# Substitutions in a minibinder against a phage-related protein

The target is a phage-related protein. Its binding site is largely helical, with nonpolar side chains and small alanines set among polar and charged residues.

Target sequence: MAQTRQILEANDNVTDTLREAMSHVPPHLAAGVAQKFTALFEMYEEGHDWKVPAQCNVEGDLEARRKFYALKVKQVRCYGWYYRGNFVISHYIYKKQQKLSKADTRAVQENYRAWLQTIGEENE

Starting 63-residue minibinder: RFYLLFNFDDYYFFFLETRRGRYVIVFYGDEVYVADRDGDDVSLDDADDEVLEFIRWFRRRYR

A model of the two together, with the target as the first chain:
Amino acid sequence: MAQTRQILEANDNVTDTLREAMSHVPPHLAAGVAQKFTALFEMYEEGHDWKVPAQCNVEGDLEARRKFYALKVKQVRCYGWYYRGNFVISHYIYKKQQKLSKADTRAVQENYRAWLQTIGEENE
Amino acid sequence: RFYLLFNFDDYYFFFLETRRGRYVIVFYGDEVYVADRDGDDVSLDDADDEVLEFIRWFRRRYR
Repeated sequence: MAQTRQILEANDNVTDTLREAMSHVPPHLAAGVAQKFTALFEMYEEGHDWKVPAQCNVEGDLEARRKFYALKVKQVRCYGWYYRGNFVISHYIYKKQQKLSKADTRAVQENYRAWLQTIGEENE
Repeated sequence: RFYLLFNFDDYYFFFLETRRGRYVIVFYGDEVYVADRDGDDVSLDDADDEVLEFIRWFRRRYR
């Protein structure tokens, strides 16, 4: 019955976005970046919260009263949101610019809306 | 224990857990890189035997 923390993916394209983001990481740094994300996901699933702002930070709004977050490793960002104790990954990017663009925000919002349809829940 | 995290192009990313630690190992063509649980580089000169054996296994099997 206990709440289980899981790392979930909002859609079937998440891994492709990880591949694209990682393709921009210099090869000699790629193992470290991948390991840090693995470690972040494992610590969350083990019940430990991510450190703010070093590991995770609020990045924008999904809708009124709902935020989305970025996990940060080097220049790679993993965007997502919390849902019933789980973290749902929207997509990854390699951050070429210093600030979040409106297009990036819309992409997260679109993934969120599509994800709500897949789980049969809206306005949670 | 090990499993493939993902692969693309010339890359293969593996997670490997040994008696001494947890690692991500990246194969990129003929290159290999190892990161420990903190994400720090592990020199192959300093890698434990289980990591080196995994690397040899991969090179026999995948390229």

All structures here are computed rather than measured, and each effect on binding is a judgment drawn from how a predictive model rates the interface. Every design is made from, and compared with, the baseline, meaning the best design so far. Substitutions always refer to the binder.

## 1. p.Glu31Phe + p.Tyr33Phe + p.Asp36Tyr

On binder strand 4, Glu31 grazes target Pro27, and Tyr33 rests against target Pro27 and His28. Binder loop residue Asp36 makes a backbone hydrogen bond to target Gln35. Predicted binding strength for this variant seems far lower than for the baseline, which is kept. No reliable pose emerges, so the loss cannot be traced to a particular contact.

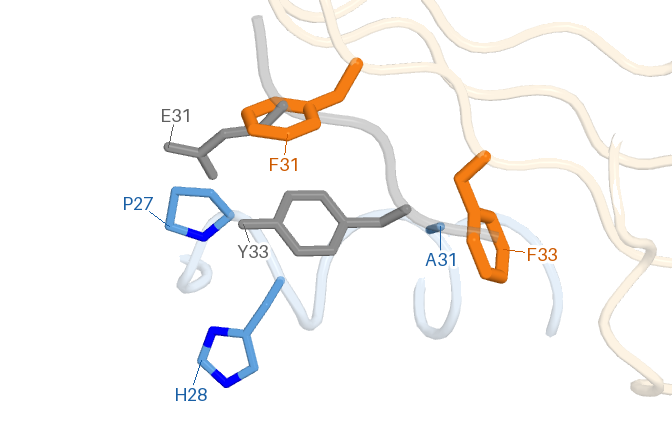
Close-up of p.Tyr33Phe + p.Glu31Phe, with old side chains gray, new ones orange, and target Pro27, His28 and Ala31 blue. These views use one predicted model apiece and draw its polar contacts as dashes; the discussion ignores those that don't recur across predictions.

## 2. p.Asp41Asn

Binder loop residue Asp41 only brushes target His28. Tighter binding is computed for p.Asp41Asn, which enters the baseline. Asn41 forms a hydrogen bond to the backbone of target His28, probably because its amide can donate a hydrogen bond where a carboxylate cannot.

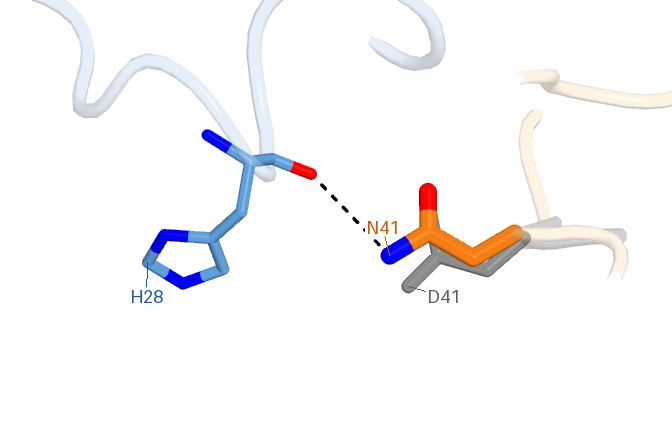
The p.Asp41Asn substitution beside target His28.

## 3. p.Phe6Leu + p.Arg37Glu + p.Asp38Asn

Phe6, on binder strand 1, lies against target Leu18 and Met22. Binder loop residues Arg37 and Asp38 skim target Gln35 and Lys36, respectively. Under these substitutions, the interface is predicted to become stronger, and all are carried forward. Leu6 keeps the old contacts and adds target Arg19, while the loop contacts stay marginal. Leucine may fit the helix better, although this design alone cannot assign credit.

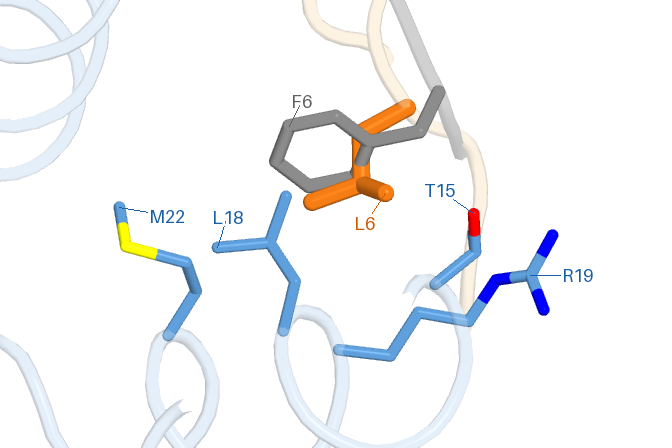
The p.Phe6Leu substitution with target Thr15, Leu18, Arg19 and Met22.

## 4. p.Leu6His

Binder Leu6 nestles against target Leu18, Arg19 and Met22. Modelled binding for the p.Leu6His variant seems far weaker than for the baseline, so leucine stays. The binder cannot be placed with confidence. A polar imidazole probably suits this mostly nonpolar patch poorly.

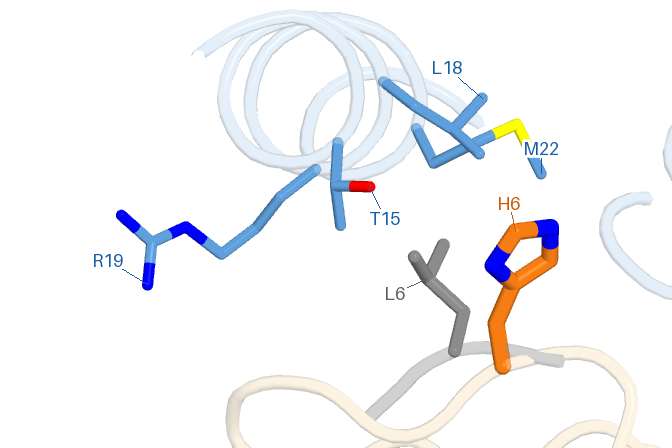
The p.Leu6His substitution with target Thr15, Leu18, Arg19 and Met22.

## 5. p.Tyr3Trp + p.Val24Leu + p.Glu37Asp

Val24, on binder strand 3, sits against target Ala31, Ala34 and Gln35. Binder Glu37 grazes that glutamine, and Tyr3 on strand 1 has no consistent target contact. Much weaker binding is computed for this combination, which is dropped. The substituted positions keep their contact patterns, but hydrogen bonds involving backbone disappear between binder Asn7, Arg22 and Asn41 and target Arg19, Gln35 and His28, respectively. The longer leucine may push the sheet away, though its effect is not isolated.

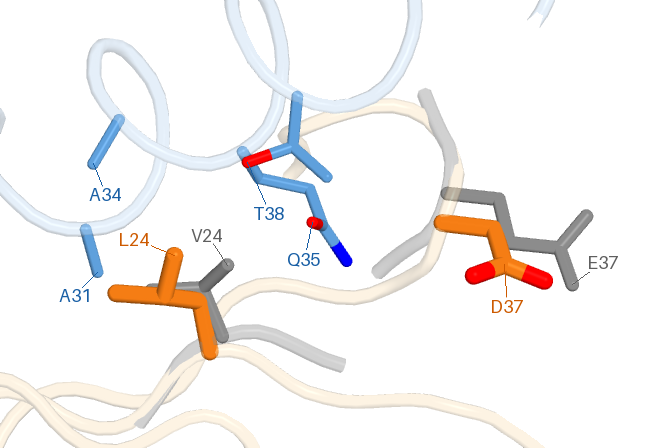
Close-up of p.Val24Leu + p.Glu37Asp with target Ala31, Ala34, Gln35 and Thr38.

## 6. p.Val24Phe + p.Tyr28Leu + p.Glu37Ser

On binder strand 3, Val24 meets target Ala31, Ala34 and Gln35, and Tyr28 covers target Pro27. Binder Glu37 just reaches target Gln35. Under these substitutions, the interface is expected to become far weaker, and the baseline stands. No dependable pose results. Crowding by phenylalanine is one possible cause, and losing the ring against the proline is another.

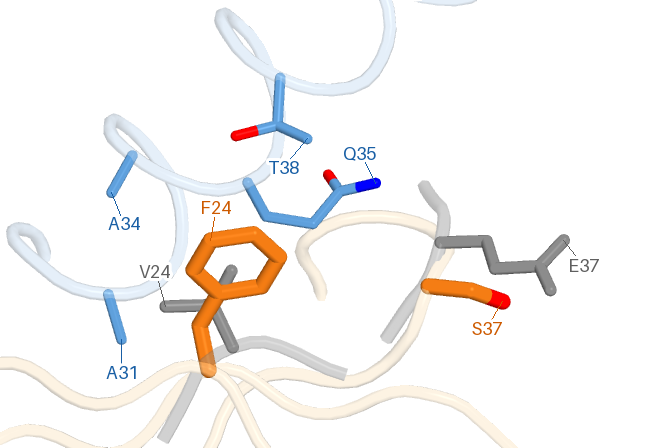
Close-up of p.Val24Phe + p.Glu37Ser with target Ala31, Ala34, Gln35 and Thr38.

## 7. p.Tyr33Lys

Binder Tyr33 spans target Pro27 and His28. Predicted binding strength for p.Tyr33Lys seems far lower than for the baseline, so tyrosine is retained. Lys33 still meets the histidine but loses the proline, suggesting that a flexible, charged chain cannot replace the broad aromatic face.

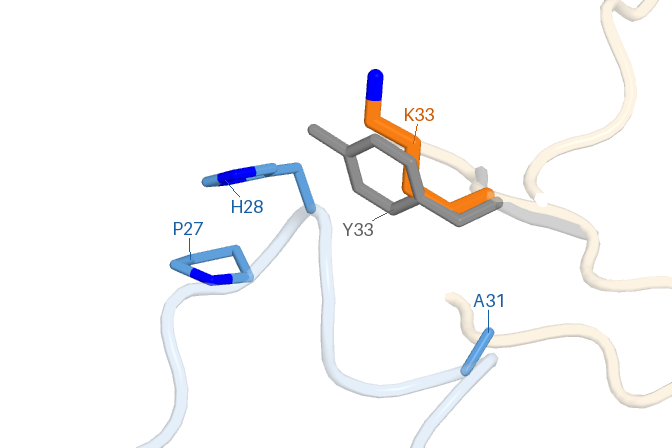
The p.Tyr33Lys substitution with target Pro27, His28 and Ala31.

## 8. p.Leu5Tyr

Leu5, on binder strand 1, has no lasting contact with the target. Weaker binding is computed for p.Leu5Tyr, which is not kept. Tyr5 gains contact with target Ala34, so the contacts do not explain the decline.

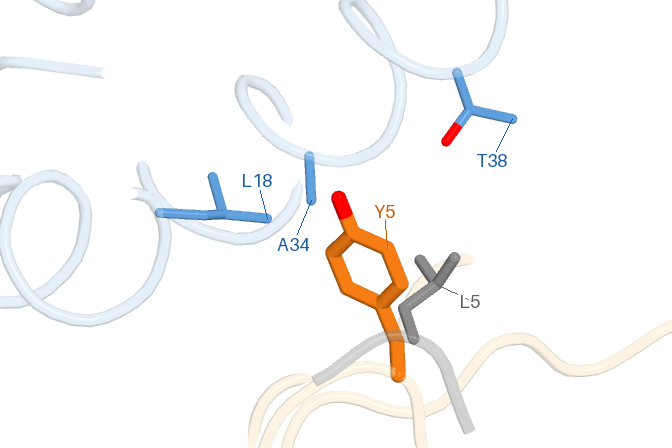
The p.Leu5Tyr substitution with target Leu18, Ala34 and Thr38.

## 9. p.Leu6Glu + p.Asp36Tyr + p.Gly39Asn

Binder Leu6 contacts target Leu18, Arg19 and Met22. In the binder loop, Asp36 makes its backbone hydrogen bond to target Gln35, and Gly39 skims target Gly32, Gln35 and Lys36. Under these substitutions, the interface is predicted to become much weaker, and none is adopted. The pose is uncertain. A charge on the nonpolar patch is a plausible cause, consistent with p.Leu6His, but the loop substitutions may contribute.

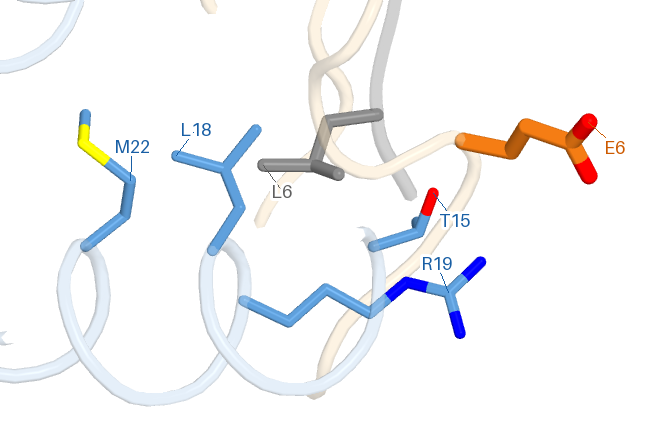
The p.Leu6Glu substitution with target Thr15, Leu18, Arg19 and Met22.

## 10. p.Asn7Ser + p.Phe15Leu + p.Tyr28His

Asn7, on binder strand 1, makes a backbone hydrogen bond to target Arg19. Phe15, on binder strand 2, brushes target Gln35 and Thr38, and binder Tyr28 lies on target Pro27. Modelled binding for this variant seems stronger than for the baseline, which it replaces. All these contacts persist, with binder His28 still offering the proline a flat ring. They neither explain the gain nor single out a substitution.

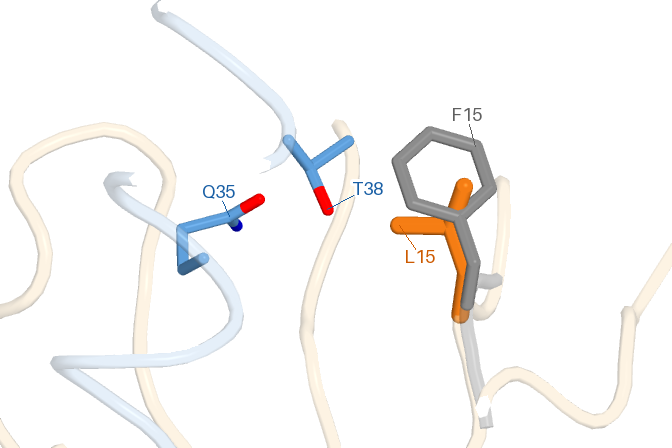
The p.Phe15Leu substitution with target Gln35 and Thr38.

## 11. p.Phe13Val + p.Glu37Leu + p.Asn41Leu

Phe13, on binder strand 2, bridges target Met22, Ala30 and Ala34. Binder Glu37 grazes target Gln35, and binder Asn41 bonds to the backbone of target His28. Far weaker binding is computed for this set, which is discarded. No trustworthy pose is found. Valine probably underfills the space left by the ring, and a leucine side chain cannot supply the amide's hydrogen bond; either could matter.

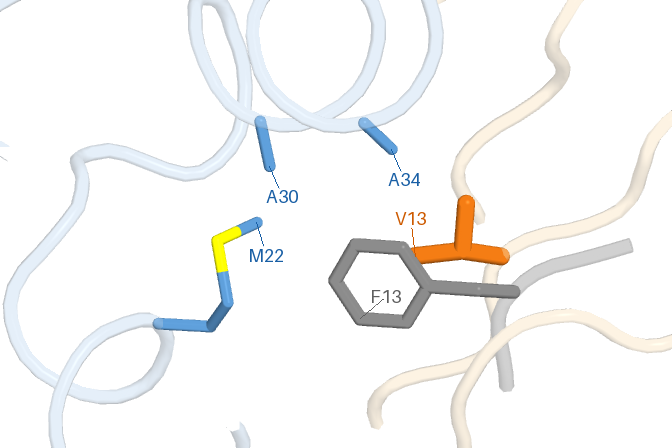
The p.Phe13Val substitution with target Met22, Ala30 and Ala34.

## 12. p.Leu6Phe + p.Tyr33Phe + p.Glu37Asp

Binder Leu6 meets target Leu18, Arg19 and Met22, binder Tyr33 covers target Pro27 and His28, and binder Glu37 skims target Gln35. Under these substitutions, the interface is expected to become weaker, and the baseline holds. Phe6 loses target Arg19, whereas Phe33 and Asp37 retain the previous contacts. This points tentatively to position 6.

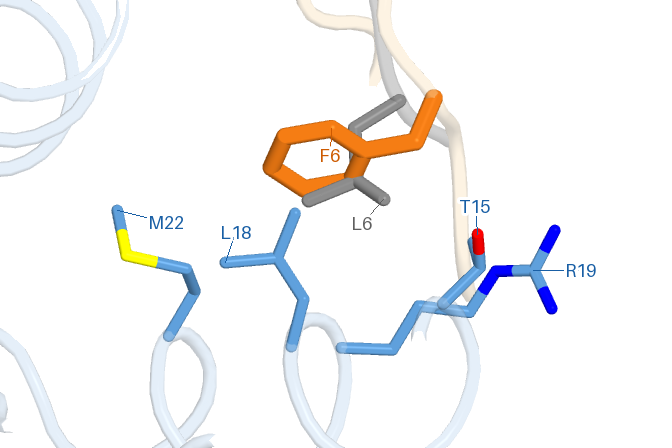
The p.Leu6Phe substitution with target Thr15, Leu18, Arg19 and Met22.

## 13. p.Asp45Glu

Binder loop residue Asp45 makes no persistent target contact. Predicted binding strength for p.Asp45Glu seems about level with the baseline, which is kept. Glu45 likewise finds no regular partner, and preserving the charge away from the interface probably changes little.

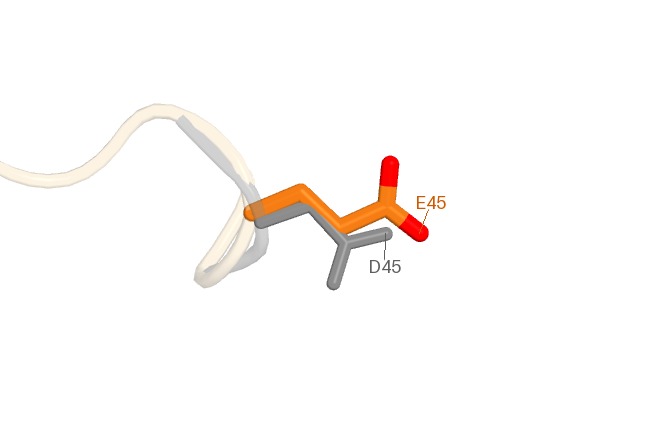
The p.Asp45Glu substitution, with no target residue near enough to draw.

## 14. p.Phe8Tyr + p.Tyr11Phe + p.Gly39Asn

Phe8, on binder strand 1, rests on target Arg19, Met22 and Ser23, and Tyr11, on binder strand 2, on target Pro27. Binder Gly39 lightly touches target Gly32, Gln35 and Lys36. Much weaker binding is computed for this combination, which is dropped.

Both rings keep their partners, and Tyr8 adds a hydrogen bond to the backbone of target Met22. Binder Asp40 gains contact with target Gly32 and a salt bridge to target Lys74. However, Asn39 disengages, binder Arg22 and Asp36 lose their backbone hydrogen bonds to target Gln35, and binder Asn41 loses its bond to target His28. Replacing the flexible glycine may reshape the loop at a cost that outweighs the gains, though the cause is not isolated.

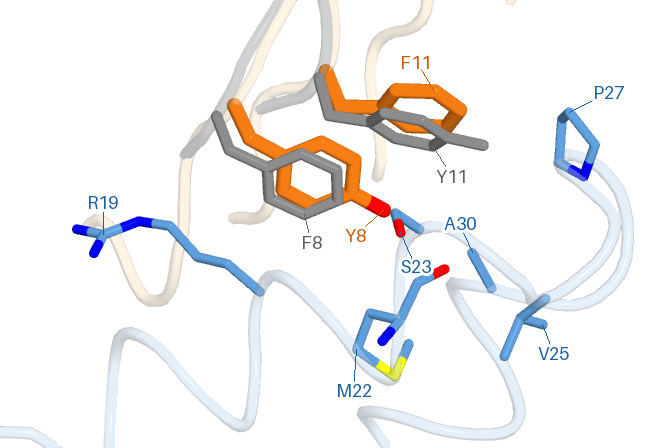
Close-up of p.Phe8Tyr + p.Tyr11Phe with target Arg19, Met22, Ser23 and Pro27.

## 15. p.Val26Ile + p.Tyr33Asn + p.Val34Thr

Val26, on binder strand 3, presses on target Ala31, which binder Val34 on strand 4 only grazes. Binder Tyr33 covers target Pro27 and His28. Under these substitutions, the interface is predicted to become far weaker, and none is kept. The binder has no reliable placement. Losing the ring at position 33 is a likely contributor, given p.Tyr33Lys.

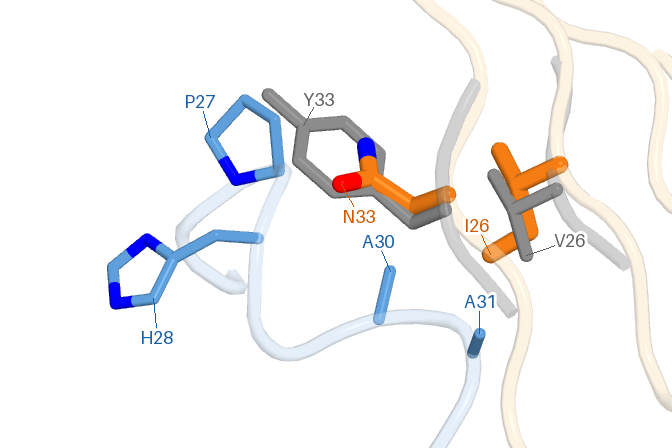
Close-up of p.Tyr33Asn + p.Val26Ile with target Pro27, His28, Ala30 and Ala31.

## 16. p.Tyr33His + p.Ala35Lys + p.Gly39Ile

On binder strand 4, Tyr33 meets target Pro27 and His28, and Ala35 meets target Ala31. Binder Gly39 skims target Gly32, Gln35 and Lys36. Modelled binding for this variant seems far weaker than for the baseline, which remains. No confident arrangement emerges. Lysine and isoleucine may be too bulky so near the helix, and histidine may replace tyrosine poorly here.

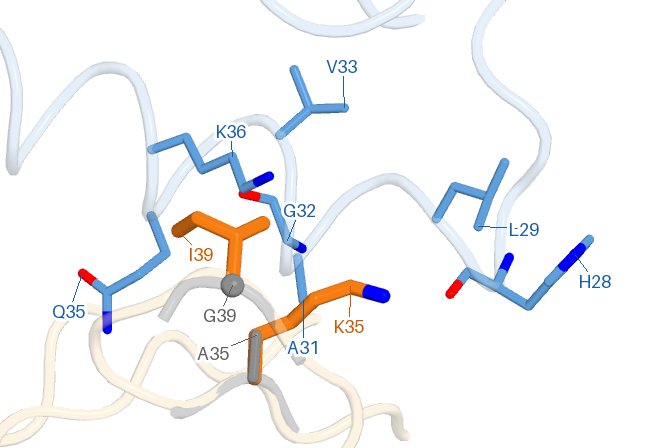
The p.Gly39Ile + p.Ala35Lys substitutions laid onto the baseline pose, near target Ala31, Gly32, Gln35 and Lys36.

## 17. p.Ser7Asp + p.Val24Met + p.Ala35Tyr

Binder Ser7 makes a backbone hydrogen bond to target Arg19. Binder Val24 and Ala35 share target Ala31, with the valine also reaching target Ala34 and Gln35. Far weaker binding is computed for this set, which is not adopted. The pose is unresolved, but larger side chains at positions 24 and 35 plausibly obstruct close approach, in keeping with designs 5, 6 and 16.

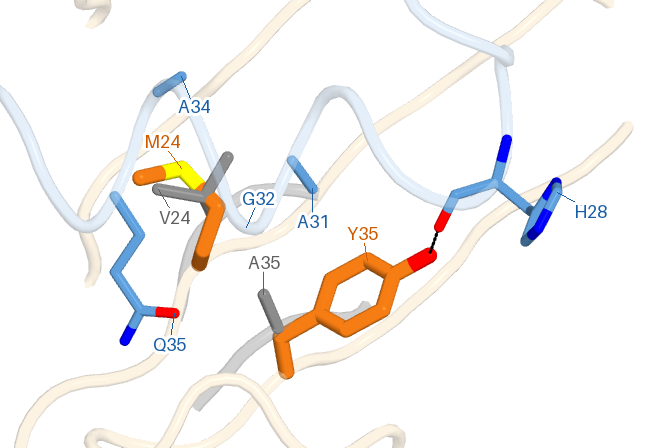
Close-up of p.Val24Met + p.Ala35Tyr with target Ala31, Gly32, Ala34 and Gln35.

## 18. p.Tyr62Phe

Tyr62, in a loop near the binder's C-terminus, has no consistent target contact. Under p.Tyr62Phe, the interface is expected to become neither appreciably stronger nor weaker, and the baseline is unchanged. Phe62 also stays out of the interface, so the hydroxyl probably matters little to it.

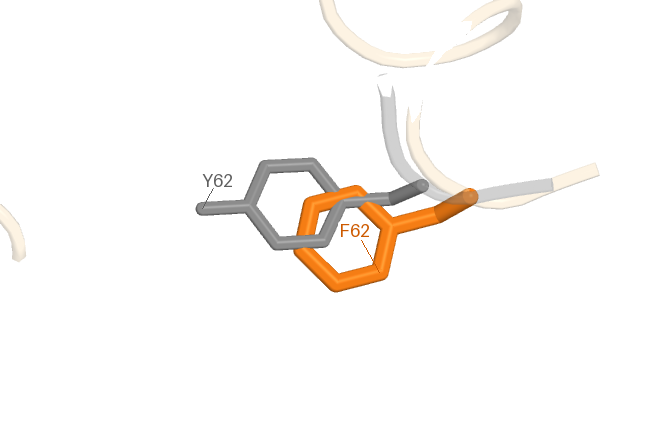
The p.Tyr62Phe substitution, with no target residue near enough to draw.

## 19. p.Leu6Phe

Binder Leu6 lies against target Leu18, Arg19 and Met22. Predicted binding strength for p.Leu6Phe seems lower than for the baseline, so leucine stays. Phe6 again loses target Arg19. This isolated reversion suggests that the branched side chain fits better than the ring, and supports a role for position 6 in designs 3 and 12.

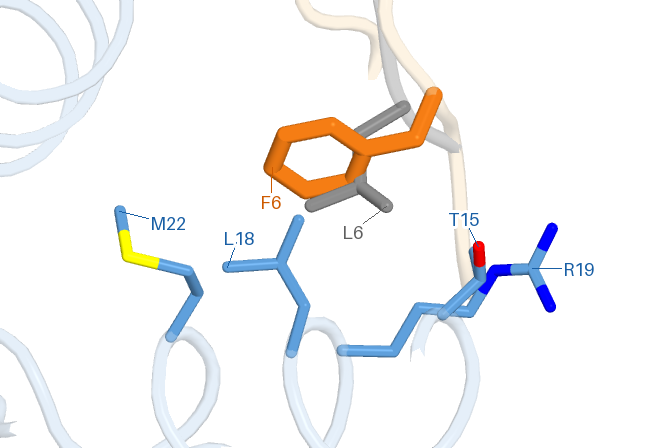
The p.Leu6Phe substitution with target Thr15, Leu18, Arg19 and Met22.

## The best design and what the target favors

Design 10 is the best overall, carrying p.Phe6Leu + p.Asn7Ser + p.Phe15Leu + p.Tyr28His + p.Arg37Glu + p.Asp38Asn + p.Asp41Asn. Its interface is modelled with confidence, and its predicted binding is far better than that of the starting design.

Final sequence: RFYLLLSFDDYYFFLLETRRGRYVIVFHGDEVYVADENGDNVSLDDADDEVLEFIRWFRRRYR

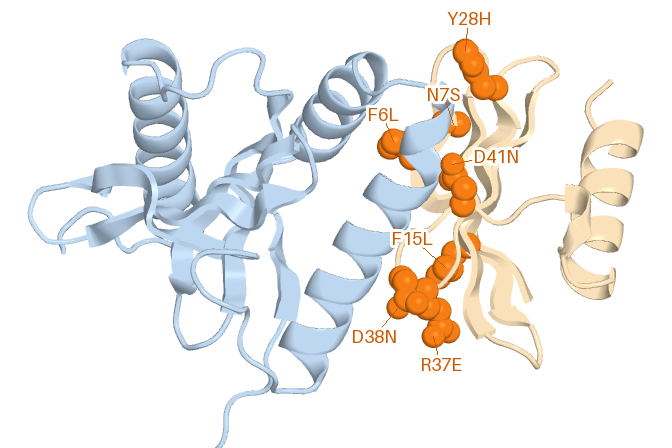
The whole final complex, with the target pale blue, the binder pale orange, and side chains that differ from the start as orange spheres.

The predictions favor a binder sheet lying close against the target's helices. The patch around target Leu18, Arg19 and Met22 prefers leucine at binder position 6 to phenylalanine, and strongly to histidine, with binder Phe8 and Phe13 providing neighboring nonpolar cover. Target Pro27 is surrounded by rings from binder Tyr11, His28 and Tyr33, and the evidence for needing an aromatic residue is clearest at position 33.

Opposite target Ala31, the predictions favor compact binder residues, namely Val24, Val26 and Ala35, with Gly39 in the adjoining loop, although these positions are varied only in combinations. Among polar contacts, they favor an amide at binder position 41 for the backbone of target His28. The best design also has backbone hydrogen bonds from binder Ser7 to target Arg19 and from binder Arg22 and Asp36 to target Gln35, plus a salt bridge between binder Arg22 and target Glu42.

The predictions argue against polar residues at binder position 6, tyrosine at 5, loss of the ring at 33 and, more tentatively, added bulk at 24, 35 or 39. They also disfavor gaining new contacts at the expense of the existing hydrogen bonds.